Binder variants against BTB domain containing 19

The binder covers a mostly helical surface of BTB domain containing 19, where nonpolar side chains lie among polar and charged ones and loop residues complete the site. It is a helical minibinder of 63 residues. All structures and changes in binding described here are computed predictions, and none is measured.

Target sequence: QAAVTYGQADLQQHCLAFIESCTAVRTRGFHELSDTVLARVLRSDRLAVDELDLVQAVREWAHVSSAVLGRPVPEVAALPVRELRLPLLAPSELATLESHNQRDLLIPVESIAAAWRSHALRRGSGVPPQLCRPRRGTRPRDHHRHLDPHAK

Starting binder sequence: PSAKEIALRILQEPTAEAKVRKLSALFRSLQRRRERAESGEELREVEEAEMLVFVQALLFLLN

This is the structural model for those sequences.
């Protein structure tokens, strides 16, 4: 009878499933999410979007939110950027991200540094385990085998 | 009225059951529009409308 129950929890799951299957995260509608709801969406392992594309979507969201609220990008983005799984980015992608970050300070330096430590130590230690888990849409990268605790 | 305005009106319904029922009907209406879309522009317009509706519903449910 789960399919016939449409209380708030069921509607929430339906809405999340839509967003999780949607690749159009750079739309006007996506930019209307609040910081707390966006952070909640970004906790999902089921998002059908690669992490590099999520970084760009969050950057665009943050610049729109910053313009609307009159607050600096780092302040409006503080909650959602904590959910970006930077260890999943390849080293070249992380380096490019770091270069872009100098312009808008979207991501705290500490988060970028933690991702570099993960690469340097060739393991996921030093970051929350959820930031090392691939999502449904995560394209594989060679270093991902070092993040999986079942890898040898 | 826009899909966002319709969703906002639905979110004023007095019970969760009414909200769910009417939002489900709106999603089905948008699905029919998607099936009838004959161009990439029409499809993009439907997808934007769907995202607006789902975002409004999710903002309500998670706040």
């Amino acid at each position: 009878q789960a399919a016939v129950t449409y209380g708030q929890a069921d509607l929430q799951q339906h809405c999340l499933a839509f967003i999780e299957s949607c690749t159009a995260v750079r739309t006007r509608g996506f930019h209307e999410l609040s910081d707390t709801v966006l952070a909640r969406v970004l906790r999902s392992d089921r998002l059908a979007v690669d992490e590099l594309d999520l970084v760009q979507a969050v950057r665009e969201w943050a610049h729109v939110s910053s313009a609307v609220l009159g607050r600096p990008v780092p302040e409006v983005a503080a909650l959602p950027v904590r959910e970006l799984r930077l260890p999943l980015l390849a080293p070249s992608e992380l380096a490019t991200l770091e270069s872009h970050n100098q312009r808008d300070l979207l991501i705290p330096v500490e988060s970028i540094a933690a991702a570099w430590r993960s690469h340097a130590l060739r393991r996921g230690s030093g970051v929350p385990p959820q930031l090392c888990r691939p999502r449904r849409g995560t394209r594989p990268r060679d270093h991902h085998r070092h993040l999986d605790p079942h890898a040898k | 009225p826009s899909a966002k305005e319709i969703a906002l009106r639905i979110l004023q319904e007095p019970t969760a059951e009414a909200k769910v029922r009417k939002l489900s009907a709106l999603f089905r209406s948008l699905q029919r529009r998607r099936e009838r879309a004959e161009s990439g522009e029409e499809l993009r317009e439907v997808e934007e409308a769907e995202m607006l509706v789902f975002v409004q519903a999710l903002l309500f449910l998670l706040n």

Each step edits the running best, initially the starting design, and is compared with it. The starting design cannot be placed on the target with confidence, so its contacts are unknown.

1. L to F at position 61, in binder helix 3, leaves predicted binding about the same. One nonpolar side chain replaces another, and the binder's placement remains uncertain. The edit is not kept.

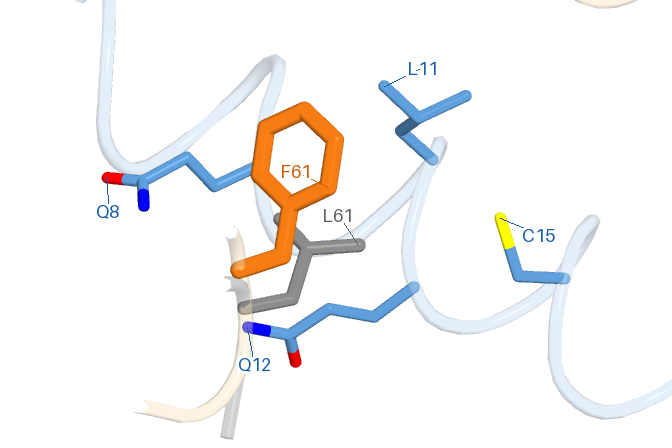
L to F at position 61 near target Q8, L11 and Q12, with the old side chain gray, the new one orange and target residues blue. In every panel, a dashed line is a polar contact in that particular model; the text counts only contacts that most of the models share.

2. F to W at position 54, also in helix 3, has an essentially neutral predicted effect and is set aside. Both residues are large aromatics, and neither gives a dependable model of the complex.

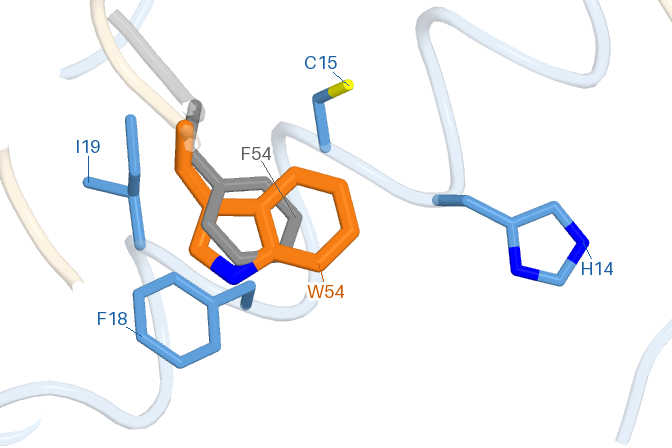
F to W at position 54, with target H14, C15, F18 and I19.

3. V to R at position 55, in helix 3, is expected to reduce affinity. A small nonpolar side chain becomes long and charged, though there are no trustworthy contacts to explain the loss.

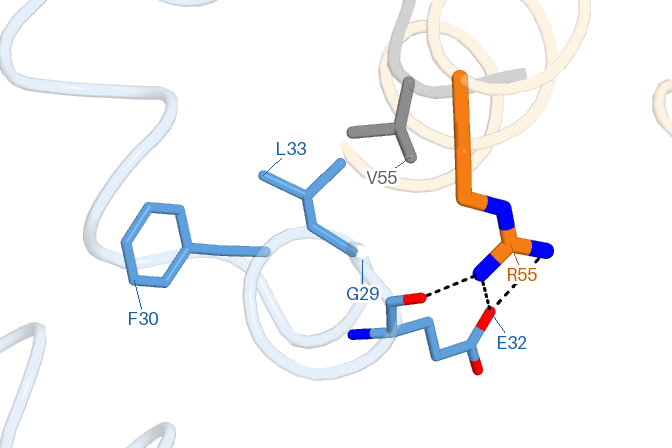
V to R at position 55, with target G29, F30, E32 and L33.

4. V to I at position 20 in helix 2, with M to Y at position 51 in helix 3, is expected to give a weaker binder. Both edits add bulk, but the binding mode is unresolved and neither can be singled out.

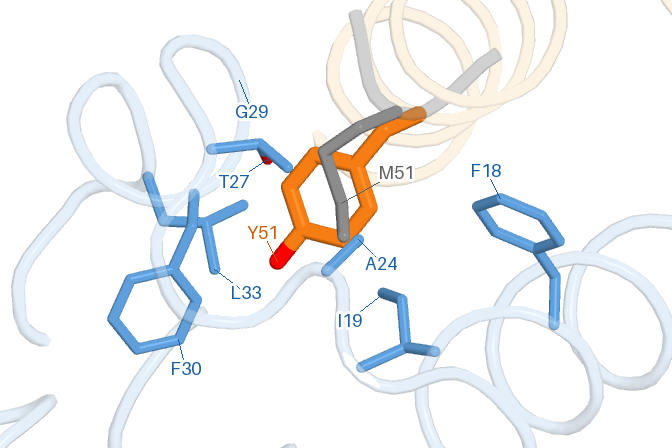
M to Y at position 51, with target residues including F18, I19 and F30.

5. For L to N at position 61, the predicted effect is negative. Asparagine is more polar than leucine and less suited to a helix. Either property could matter, but the model is too uncertain to tell.

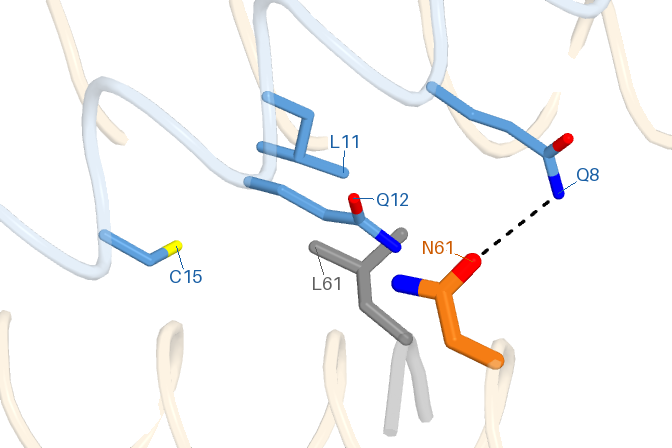
L to N at position 61, with target Q8, L11, Q12 and C15.

6. V to Y at position 20 is expected to leave affinity much as it is. The added ring does not settle the binder into a defined position, and valine stays.

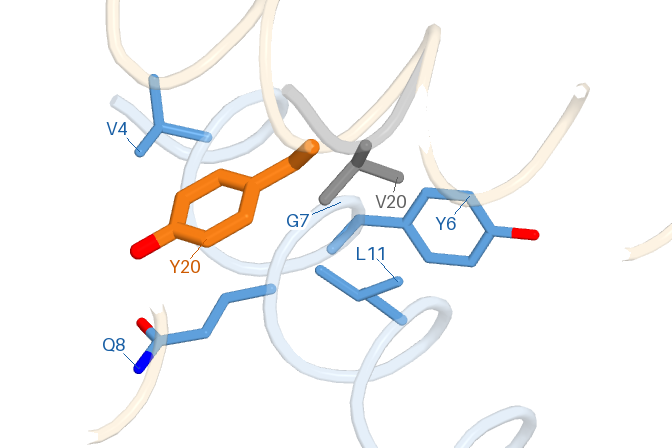
V to Y at position 20, with target V4, Y6, G7, Q8 and L11.

7. L to K at position 23, in helix 2, has a negative predicted effect. A charge may be unwelcome at this nonpolar position, although no reliable contacts are available to support that reading.

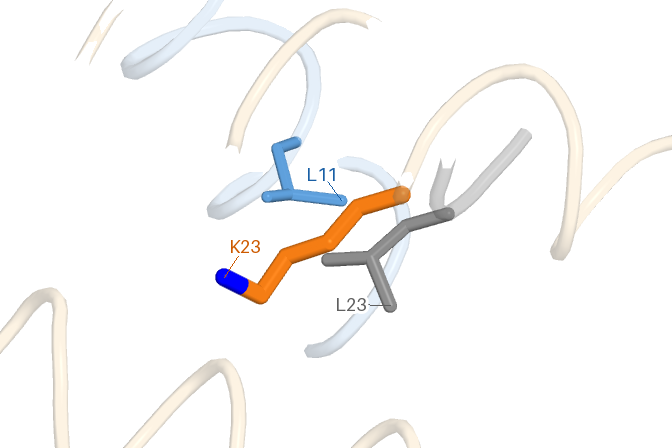
L to K at position 23, with target L11.

8. With V to M at position 55, the design is expected to be a weaker binder. Methionine, like arginine, is longer than valine, which hints that shape matters, but placement is still unclear. The starting design remains the running best.

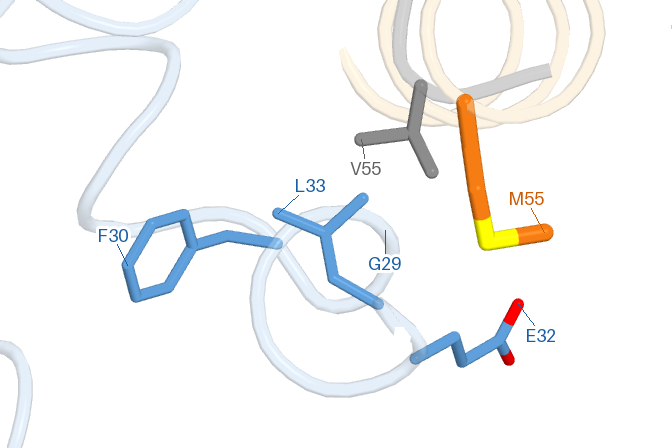
V to M at position 55, with target G29, F30, E32 and L33.

9. F to Y at position 27 in helix 2, with F to S at position 54, is expected to enhance affinity greatly. The binder now has a defined placement. Its Y27 lies against target H14 and C15 and hydrogen bonds to the H14 backbone, while its S54 sits against target C15 and I19. A small residue at 54 plausibly lets helix 3 approach where phenylalanine or tryptophan would obstruct it, but the edits are not tested separately. Both enter the running best.

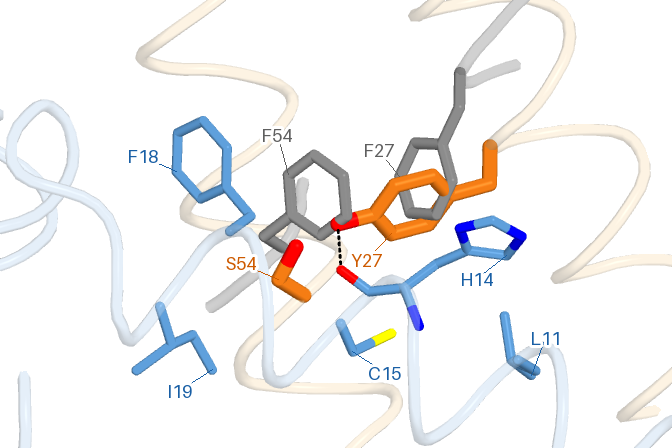
F to Y at position 27 and F to S at position 54, with target H14, C15, F18 and I19.

10. M to W at position 51, with L to Y at position 61, has a strongly negative predicted effect. Beforehand, binder M51 nestles among target F18, A24, T27, G29, F30 and L33, and binder L61 rests on target Q8, L11 and Q12. Afterwards the complex can no longer be modelled confidently. Tryptophan may overfill the pocket, though either edit could be responsible.

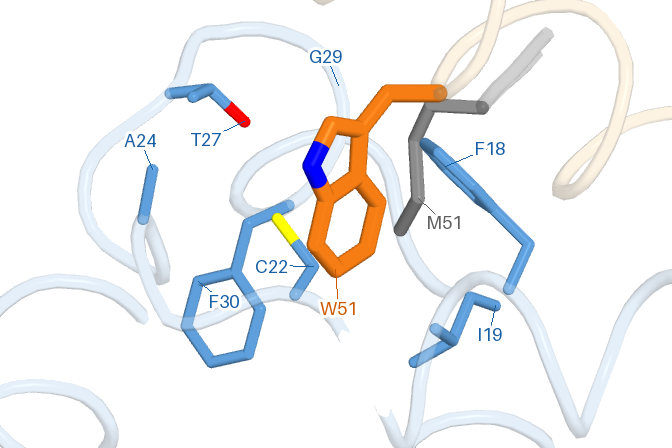
M to W at position 51, with target residues including F18, A24, T27 and F30.

11. M to F at position 51, alone, is expected to reduce affinity sharply. The ring keeps contact with target F18, G29 and F30 but trades A24, T27 and L33 for I19 and C22. Binder E47 and E48 also lose their hold on the target, including a hydrogen bond from E48 to the backbone of target R28. This pocket appears to suit a flexible chain better than a rigid ring.

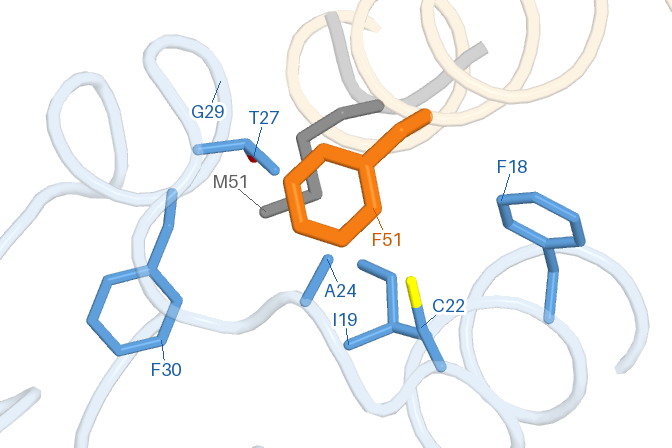
M to F at position 51, with target residues including F18, I19, C22 and F30.

12. L to P at position 61 is expected to make a much weaker binder. Leucine's contacts with target Q8, L11 and Q12 vanish, and proline makes no lasting ones. Binder A57 gains target C15, but binder K4 loses its salt bridge to target E32 and binder L62 leaves target R40. Proline probably distorts the end of helix 3 as well as removing packing.

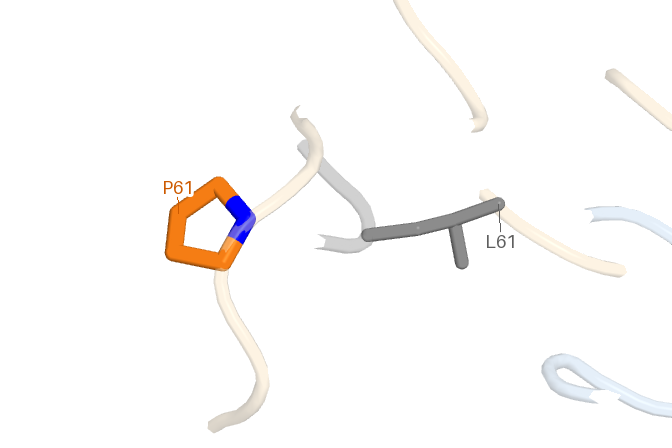
L to P at position 61, with the old binder overlaid on the new pose and no target residue near enough to draw.

13. E to V at position 17, in helix 2, makes little predicted difference. Either side chain touches target V4, suggesting that this contact is tolerant of charge. Glutamate is retained.

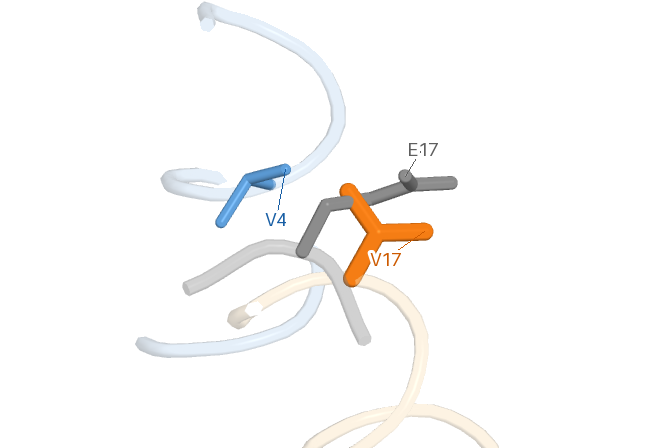
E to V at position 17, with target V4.

14. For E to I at position 47 and V to F at position 55, both in helix 3, the predicted effect is strongly negative. Binder residue 47 gives up target T23 and only grazes F18 and C22. Binder F55 reaches beyond valine's partner, target L33, to I19, A24, G29 and F30. Despite some added packing elsewhere, binder M51 loses target G29, and binder E48 loses hydrogen bonds to the backbone of target R28 and G29. The ring may crowd the methionine pocket, though its share of the loss is unknown.

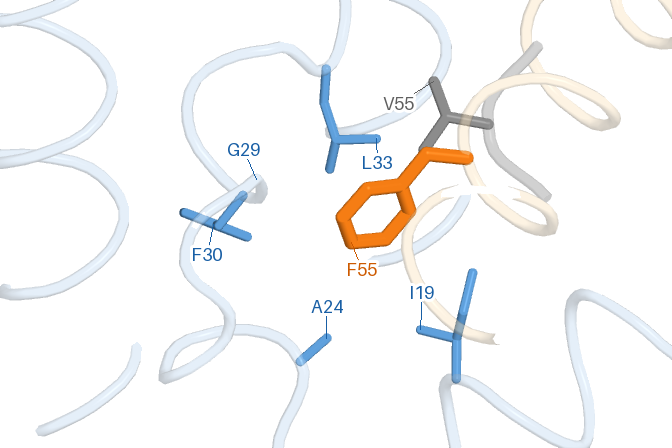
V to F at position 55, with target I19, A24, G29, F30 and L33.

15. L to N at position 59, in helix 3, is expected to enhance affinity. Leucine only brushes target V37, whereas asparagine hydrogen bonds to the backbone of target E32 and S34 and to the S34 side chain, and rests against L33 and S34. Binder Q56 also gains a hydrogen bond to target E32, while binder E47 and E48 shed contacts. An amide seems well matched to this exposed backbone, and N59 joins the running best.

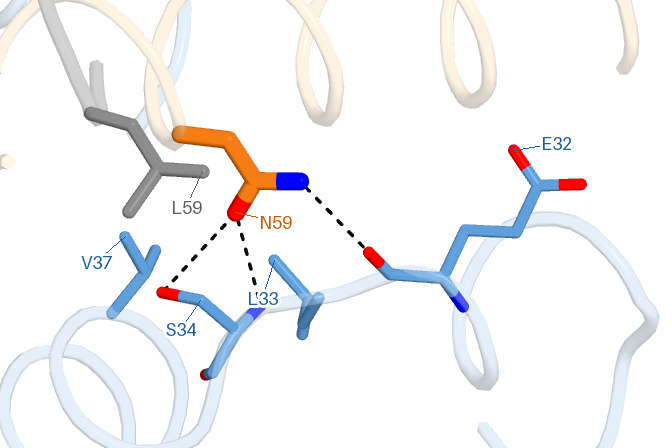
L to N at position 59, with target E32, L33, S34 and V37.

16. L to E at position 52, in helix 3, has a positive predicted effect and is carried forward. Leucine lies against target G29, which glutamate scarcely reaches, and binder M51 picks up target F30. The methionine may seat better, but the contacts do not clearly explain the gain.

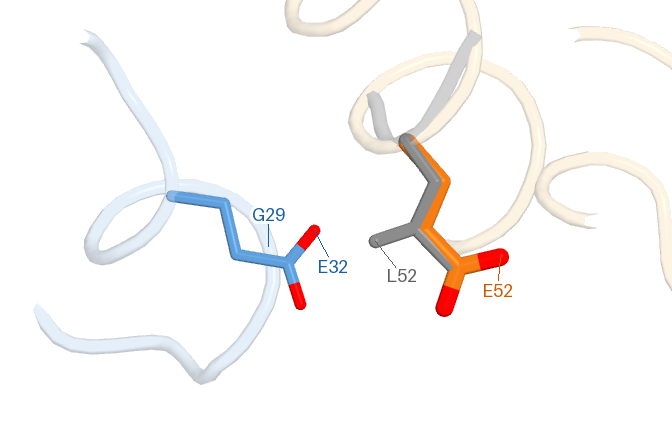
L to E at position 52, with target G29 and E32.

17. Y to F at position 27, with E to L at position 50 in helix 3, is expected to yield a stronger binder. Binder F27 gives up the hydrogen bond to target H14, keeps its packing with H14 and C15, and adds F18. Binder L50 meets target F18 as glutamate did, and binder E47 now joins it. More nonpolar cover for that ring is a likely benefit, though neither edit is isolated. Both pass into the running best.

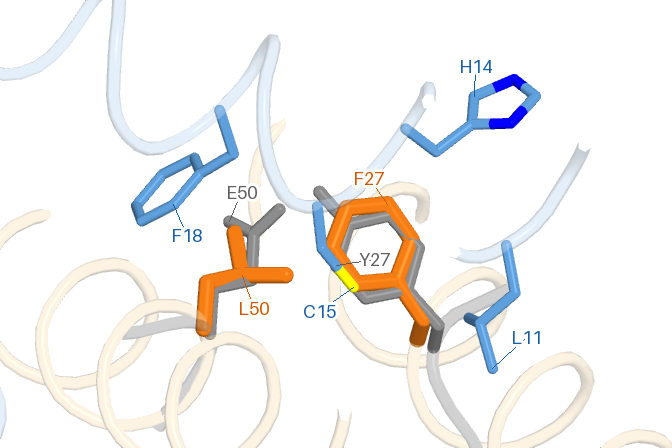
Y to F at position 27 and E to L at position 50, with target L11, H14, C15 and F18.

18. S to V at position 24 in helix 2, with V to I at position 55, is expected to reduce affinity greatly. Binder V24 meets target L11 more fully than serine does, and binder I55 adds target G29 to E32 and L33. However, binder M51 loses target G29 and F30, binder N59 loses packing with target L33, and binder E52 comes close to the like charge of target E32. Extra bulk at either position may shift the binder.

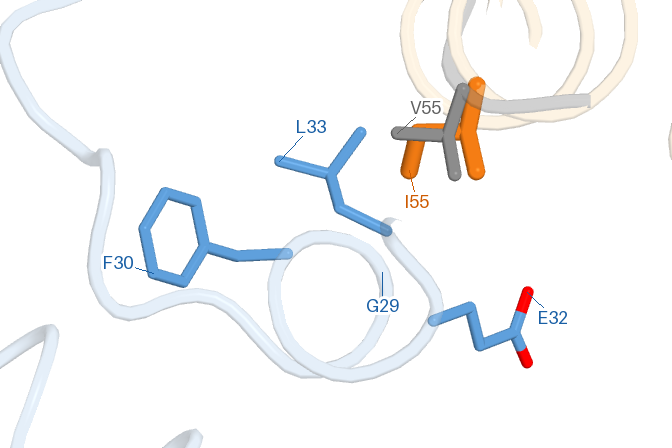
V to I at position 55, with target G29, F30, E32 and L33.

19. L to F at position 61 and L to S at position 62, at the end of helix 3, leave expected affinity about level. Binder F61 keeps target Q8 and Q12 but loses L11. Binder S62 only skims target Q12, T36 and V37, where leucine sits against Q12 and V37. This end seems fairly tolerant, and neither edit is kept.

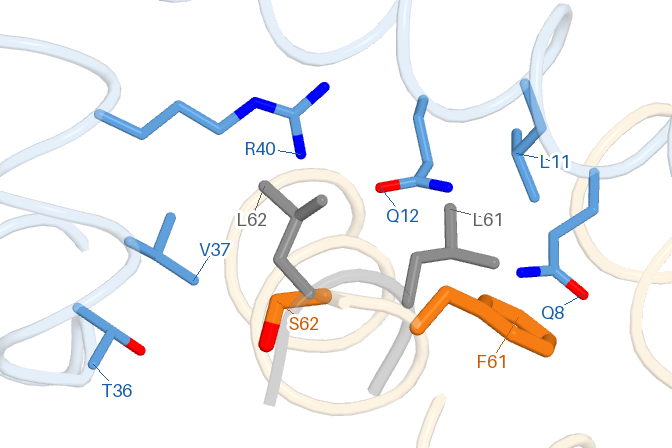
L to F at position 61 and L to S at position 62, with target Q8, L11, Q12, T36, V37 and R40.

The best design overall comes from step 17. It differs from the start by L50, E52, S54 and N59, has a confidently modelled interface, and is expected to be a much stronger binder.

Final binder sequence: PSAKEIALRILQEPTAEAKVRKLSALFRSLQRRRERAESGEELREVEEALMEVSVQALNFLLN

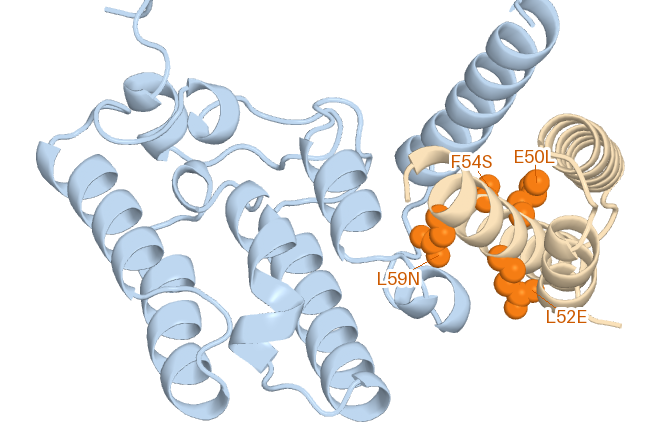
The final complex, with the target pale blue, the binder pale orange and side chains that differ from the start as orange spheres.

The predictions favor an interface carried by binder helix 3, with a flexible methionine at 51 in the pocket of target F18, I19, C22, G29 and F30, and a compact valine at 55 against target E32 and L33. Asparagine at 59 supplies hydrogen bonds to the target backbone. On the evidence of paired edits, they also favor a small residue at 54, facing target C15 and I19, and nonpolar residues at 27 and 50 around target F18. Glutamate is preferred to leucine at 52, for unclear reasons.

Binder V20, L23, A57, L58 and L61 provide nonpolar packing along the target helix from G7 to L16, and binder K4 and Q56 give target E32 polar partners. Positions 17 and 62 appear more forgiving, and 61 accepts leucine or phenylalanine. The predictions argue against aromatic rings at 51 and probably 54, side chains larger than valine at 55, lysine at 23, and proline or asparagine at 61.